Engineer: The target is a PIN family toxin component of a toxin-antitoxin system from Acidobacteriota.

Target sequence: MAEPIKIVIDTNVLVAAFRSSRGAANRLLMDIDDPQFEVAVSIPLLFEYEEVLKRPEMCEFISHKEVDTAIEDIRSIARKYEIFFLWRILASDPDDAFILELAVRSKAEYIITYNPKDFASAASFDIKLISPRDFLDLIKQK

Starting minibinder: GPVKELVNLVANADNLVEAYKNNKEAFDKAFDELKKEGISPIEFAKILKKYIKKGEISAEKAFFLALLYIYYLEQ

Backbone model:
Amino acid sequence: MAEPIKIVIDTNVLVAAFRSSRGAANRLLMDIDDPQFEVAVSIPLLFEYEEVLKRPEMCEFISHKEVDTAIEDIRSIARKYEIFFLWRILASDPDDAFILELAVRSKAEYIITYNPKDFASAASFDIKLISPRDFLDLIKQK
Amino acid sequence: GPVKELVNLVANADNLVEAYKNNKEAFDKAFDELKKEGISPIEFAKILKKYIKKGEISAEKAFFLALLYIYYLEQ
């Protein structure tokens, strides 16, 4: 059996997953326990998922209770990593800093994202950027 | 020292990925010196913060250097 592909899921993919049941982001979330890949998380990433999914504009798509369930499902299947919180030390913008730090710490092969420009430096760390659709297509061909 | 060398490599770079790619030996030499001195990634980030306060490097570029050091140590 091939080793699972290590991935980090950007928050905008989870947002898309709950805004539409017909898209690749939703399909990835439904298959999140697929042994072909392994999701990495960190405590700050889980807090961001919760915070963003509980925003008022998300209420028509998912209740706060459903967010709690989704976060717990992710927590139960994902591999957890500690990070150094470099953005706090350096007073840098926290936007995507902790996602990239997690990807480096976890040795992720991919960051799954709809906005790859947020991670332009990922190439220096052997981390690839991929949409949910392209990722699902990739693992079908394995 | 090695921190100043790293700062100089990125301070005026337009493209950080290309700066690293084109100067990898210089980066690795400086990171190896940090490693031999026992400088942790947290200690390195704190040193870089001093350079940010002096206006010698941006926070974004300092973050890139700190992250590169973590990457170097984990290989």

Analyst: Every structure and binding effect here is a computed prediction, not a measurement.

Engineer: The first step is E74Q. On binder helix 4, Glu74 forms a salt bridge with target Arg105 and a backbone hydrogen bond to Lys107. Does the replacement hurt or help?

Analyst: It helps predicted binding, so this becomes the incumbent, our best design so far. Gln74 hydrogen-bonds to the backbone of target Val104 and rests against Lys107, apparently making up for the lost salt bridge.

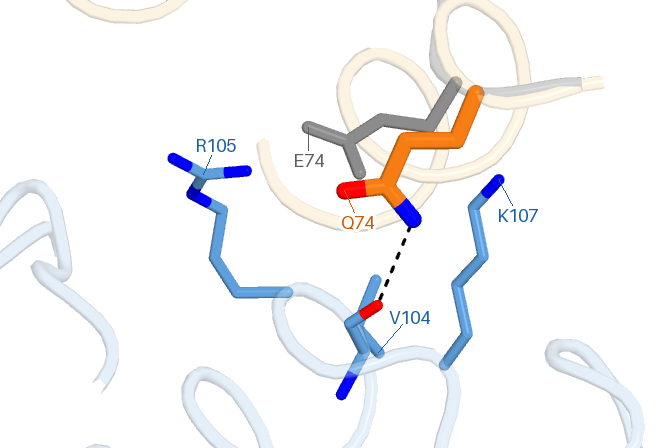
E74Q, with the old side chain gray, the new one orange, and target Val104, Arg105 and Lys107 blue. These views use one predicted model apiece and draw its polar contacts as dashes; the discussion ignores those that don't recur across predictions.

Engineer: Val17 in helix 2 touches target Ser121, while Glu60 in helix 4 has no lasting contact. Does V17P+E60K damage the interface?

Analyst: No, predicted binding benefits, and both replacements carry forward. Pro17 still meets Ser121, Lys60 stays off the target, and binder Tyr71 gains packing against target Asp126 as Ile70 loses target Leu86. These shifts don't clearly explain the gain.

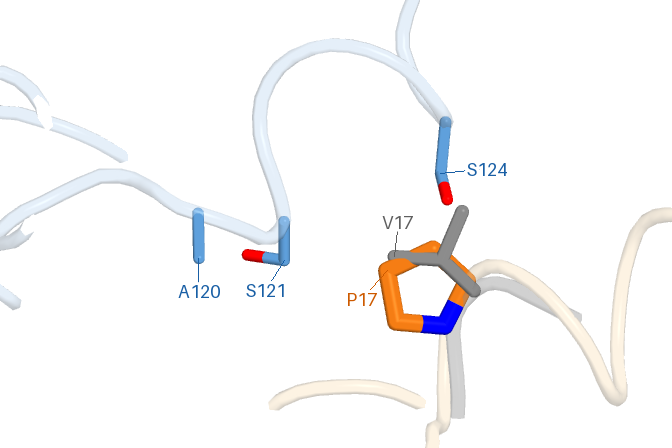
V17P beside target Ala120, Ser121 and Ser124.

Engineer: Lys49 in helix 3 grazes target Ile89 and Leu90. In helix 4, Phe63 contacts target Leu86, Leu90 and Ala97, and Tyr71 meets Phe125 and hydrogen-bonds to Asp126. Would swapping to K49I+F63V+Y71V improve on the incumbent?

Analyst: No, it's a large predicted setback, and no reliable bound arrangement emerges. Shrinking two aromatics probably removes important packing, though the three effects can't be separated.

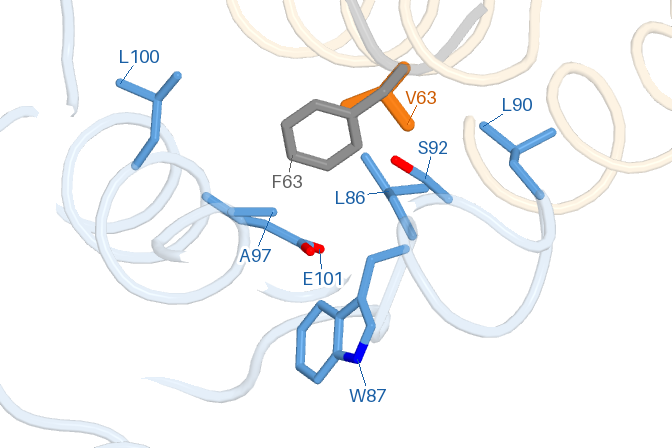
F63V among target residues including Leu86, Leu90 and Ala97.

Engineer: Ala45 in helix 3 sits against target Ile89 and Leu90, and Leu68 in helix 4 against Phe125. Is A45Y+L68W a better binder?

Analyst: No, it's predicted to be far poorer. Trp68 keeps Phe125, but Tyr45 has no stable contact, and binder Ile42, Ile52 and Ala62 lose their hold on target Ile89 or Leu90. Tyrosine may be too bulky here.

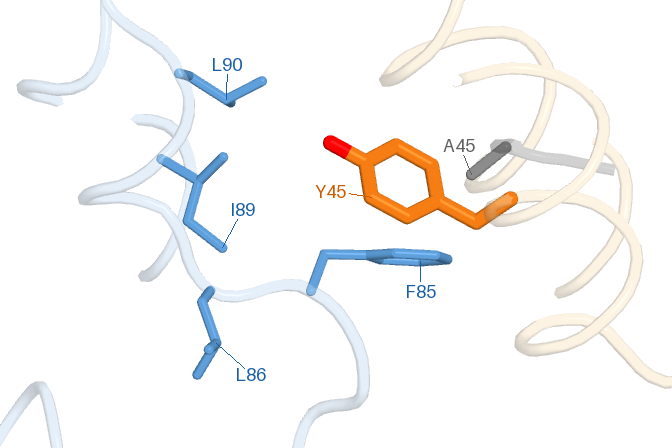
A45Y near target Leu86, Ile89 and Leu90.

Engineer: Pro41 in helix 3 and Ile70 in helix 4 both touch target Phe84, and Ile70 also reaches Val104. Does P41A+I70L strengthen binding?

Analyst: No, modelled binding weakens. Leu70 keeps both partners, but Ala41 leaves Phe84 and only brushes target Leu86, which binder Ala66 and Leu67 lose. Looser packing over this hydrophobic patch may be responsible.

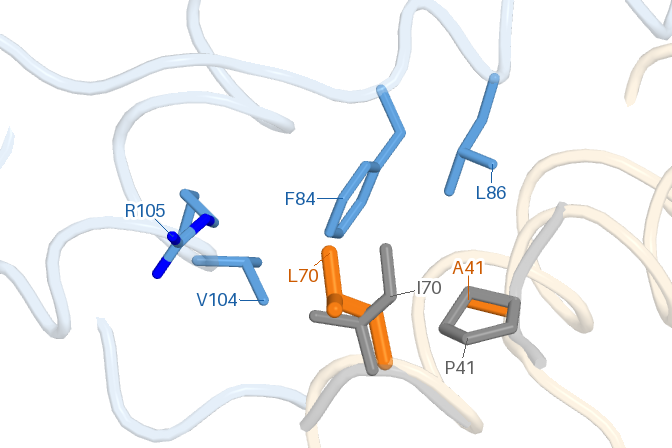
P41A+I70L with target Phe84, Leu86 and Val104.

Engineer: Along helix 4, Ala62 touches target Leu90, Phe63 meets Leu86, Leu90 and Ala97, and Leu67 spans Leu86, Leu100, Glu101, Val104 and Phe125. Does A62V+F63M+L67V hurt or help?

Analyst: It hurts predicted binding badly. Val62 and Met63 retain their partners, with Met63 adding target Trp87, but Val67 reaches only Val104 and Phe125. The shorter side chain plausibly leaves a gap.

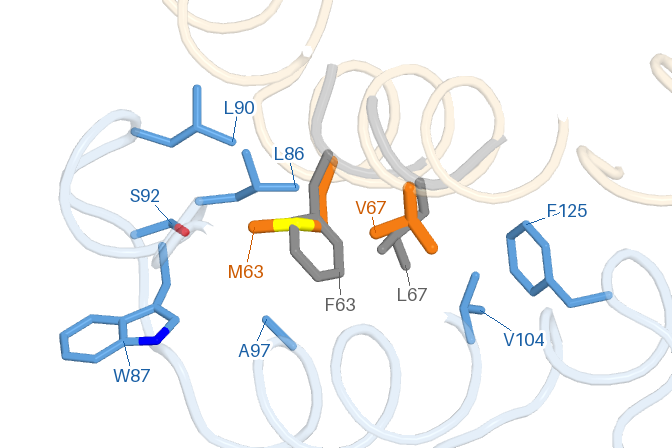
F63M+L67V with target Leu86, Trp87, Val104 and Phe125.

Engineer: Ala30 in helix 2 has no persistent contact, and Lys49 skims target Ile89 and Leu90. Does A30L+K49R damage the interface?

Analyst: No, binding is expected to hold, and the incumbent stays. Leu30 remains off the interface. Arg49 lies against target Ile89 and hydrogen-bonds to its backbone, without evident net benefit.

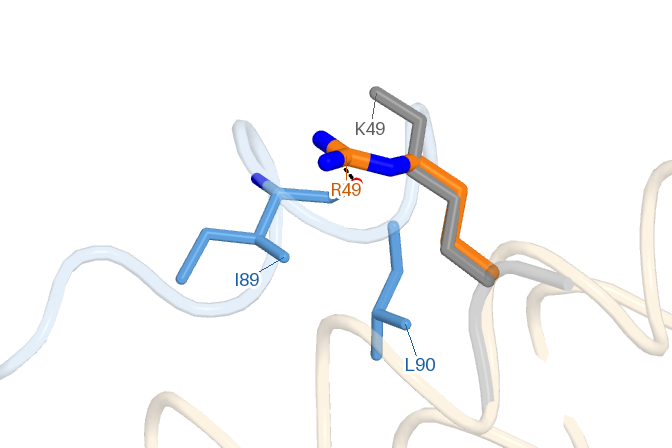
K49R beside target Ile89 and Leu90.

Engineer: Would switching to L16P+K49R+I52V improve our hit? Leu16 in helix 2 lacks a regular target partner, Lys49 has those same glancing contacts, and Ile52 in helix 3 presses on target Leu90.

Analyst: Yes, it's a predicted improvement and the new incumbent. Arg49 packs against target Ile89, which binder Ile42 loses. Val52 only grazes Leu90, and Pro16 stays off the target. The contacts don't explain the gain or single out one replacement.

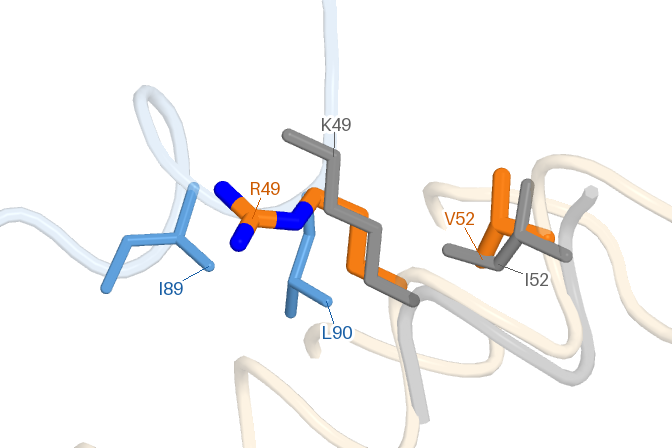
K49R+I52V beside target Ile89 and Leu90.

Engineer: Glu18 and Glu37 in helix 2 make no lasting target contact. Is E18A+E37Q a better binder than the incumbent?

Analyst: No, they're predicted to be on par, so neither replacement is kept. Neither new residue engages the target, which may be why removing these charges matters little.

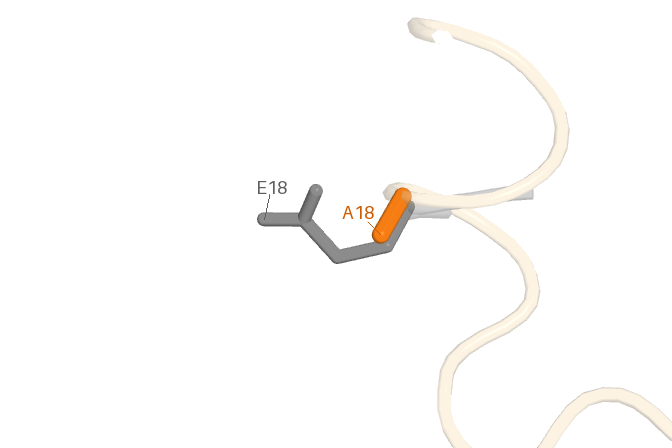
E18A, with no target residue near enough to draw.

Engineer: In helix 3, Ala45 touches target Ile89 and Leu48 brushes Leu90. Binder Phe63 now contacts target Leu86, Trp87, Leu90 and Ala97. Does A45M+L48K+F63Y bring stronger binding?

Analyst: No, computed binding weakens sharply. Met45 reaches target Leu86, Ile89 and Leu90, Lys48 has no stable partner, and Tyr63 hydrogen-bonds to the Ala97 backbone but loses Leu90. Crowding, or polar groups in hydrophobic surroundings, could outweigh the added contacts.

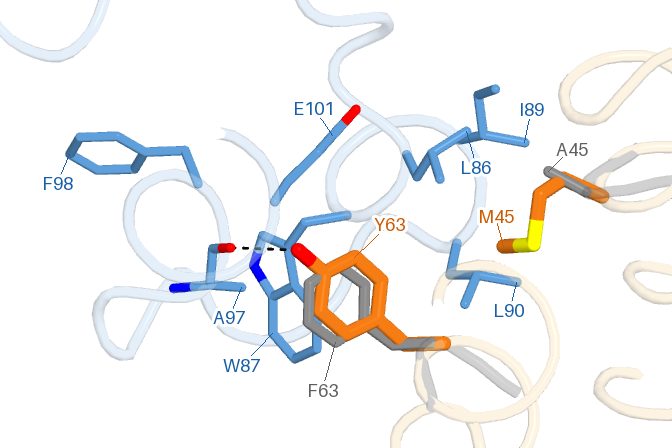
A45M+F63Y with target Leu86, Ile89, Leu90 and Ala97.

Engineer: Lys46 in helix 3 grazes target Ile89, Ala66 in helix 4 rests on Leu86, and Leu67 fills its pocket between target Leu86 and Phe125. Does K46E+A66G+L67Q hurt or help?

Analyst: It hurts greatly in the predictions. Glu46 still grazes Ile89, Gly66 scarcely reaches Leu86, and Gln67 retains only target Glu101 and Phe125. Glutamine probably suits this greasy pocket poorly, and glycine may destabilize the helix.

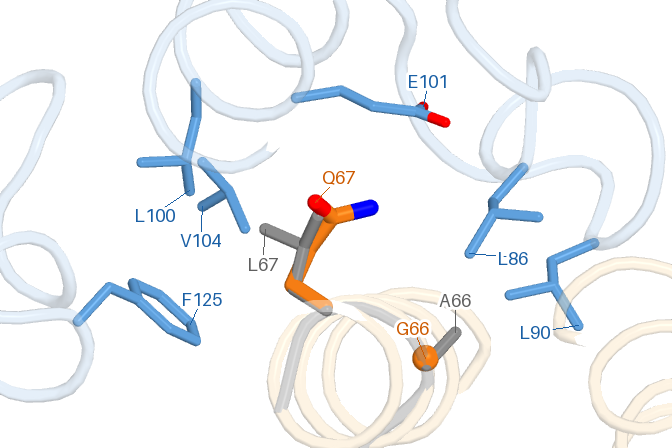
A66G+L67Q with target Leu86, Glu101 and Phe125.

Engineer: With Ala45 against target Ile89 and Leu67 in that pocket, does A45V+L67P damage the interface?

Analyst: Yes, predicted binding suffers severely, and the binder can't be placed with confidence. Proline lacks the backbone hydrogen-bond donor a helix uses, so it may disrupt helix 4.

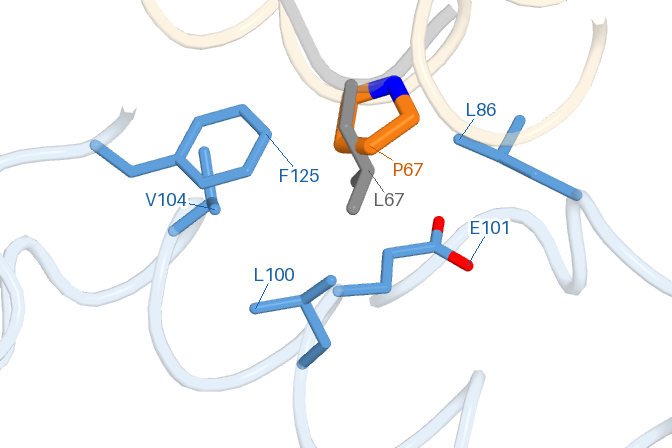
L67P with target Leu86, Leu100, Val104 and Phe125.

Engineer: Lys46 only skims target Ile89. Would swapping to K46R improve on the incumbent?

Analyst: No, it's predicted to be a lateral change and isn't kept. Arg46 has the same charge and the same marginal contact, which likely explains it.

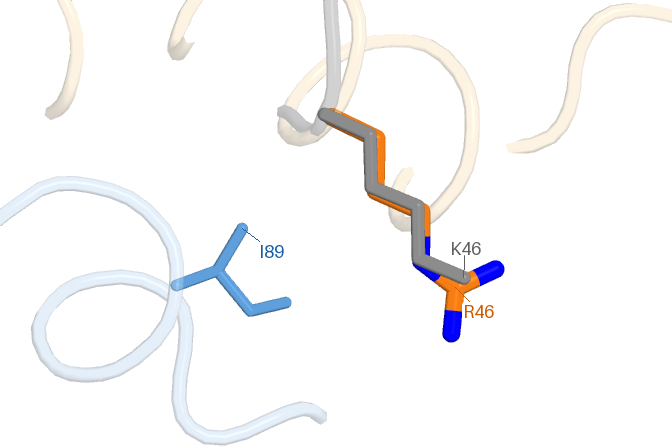
K46R beside target Ile89.

Engineer: Ile57 sits in a binder loop without a regular target partner. Is the I57V version a better binder?

Analyst: No, the predictions put them level, and the incumbent stays. Val57 is also off the interface, so the lost carbon probably matters little.

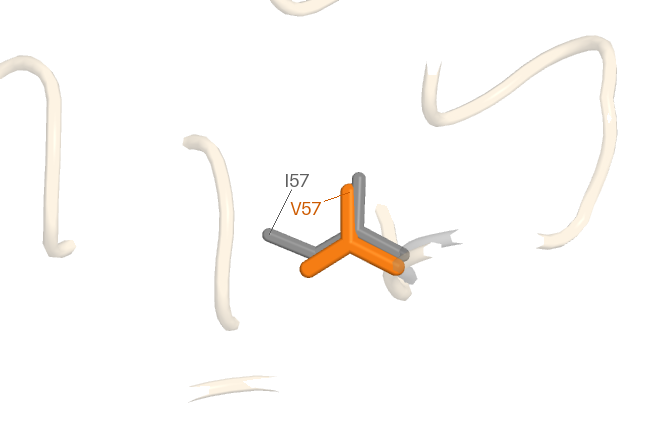
I57V, with no target residue near enough to draw.

Engineer: Binder Glu37 doesn't engage the target. Does E37Q alone strengthen binding?

Analyst: No, modelled binding matches the incumbent, which stays. Gln37 finds no partner either, suggesting this charge is dispensable.

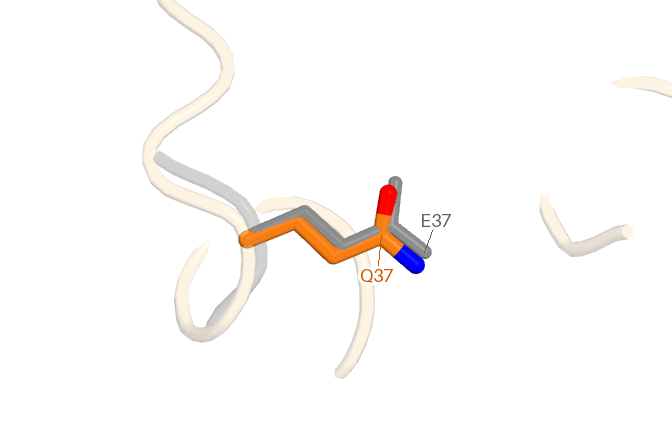
E37Q, with no target residue within drawing range.

Engineer: Pro41 rests on target Phe84, and Leu67 contacts target Leu86, Leu100, Glu101, Val104 and Phe125. Does P41V+L67Y hurt or help?

Analyst: It hurts predicted binding by a wide margin. Val41 keeps Phe84, while Tyr67 hydrogen-bonds to the backbone of target Ala97 but loses Val104. The ring may fit less well than leucine, though losing Pro41 could contribute.

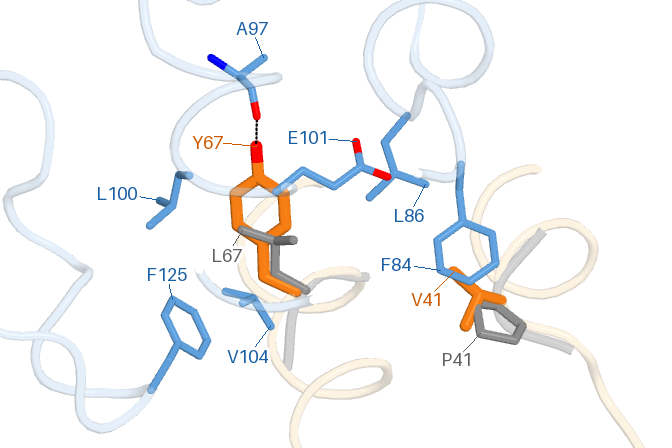
P41V+L67Y with target Phe84, Ala97, Val104 and Phe125.

Engineer: Which design is best overall?

Analyst: The one carrying L16P+V17P+K49R+I52V+E60K+E74Q, which is predicted to bind far better than the start and has a confidently modelled interface.

Final sequence: GPVKELVNLVANADNPPEAYKNNKEAFDKAFDELKKEGISPIEFAKILRKYVKKGEISAKKAFFLALLYIYYLQQ

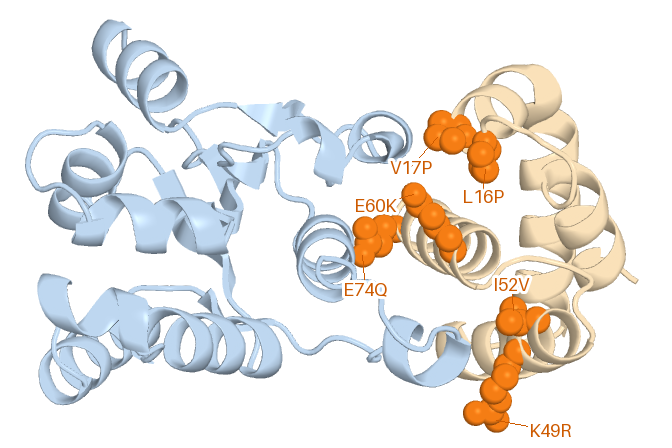
The final complex, with the target pale blue, the binder pale orange, and side chains that differ from the start as orange spheres.

Engineer: What does this target want from a binder?

Analyst: The predictions favor a closely fitted hydrophobic face on helix 4. Phe63 covers target Leu86, Trp87, Leu90 and Ala97, while Leu67 fills the pocket around target Leu100 and Val104. Binder Phe64, Leu68 and Tyr71 gather around target Phe125, with Tyr71 also hydrogen-bonding to Asp126.

Around that core, they favor small alanines at binder positions 45, 62 and 66, and Pro41, Ile42 and Ile70 against target Phe84. A neutral amide at binder position 74 is the only gain traced to a single replacement.

They disfavor designs that enlarge Ala45, replace Phe63 or Pro41, or make Leu67 shorter, polar, aromatic or proline, although each of those changes comes alongside others. An added hydrogen bond is not expected to make up for disturbed hydrophobic packing here.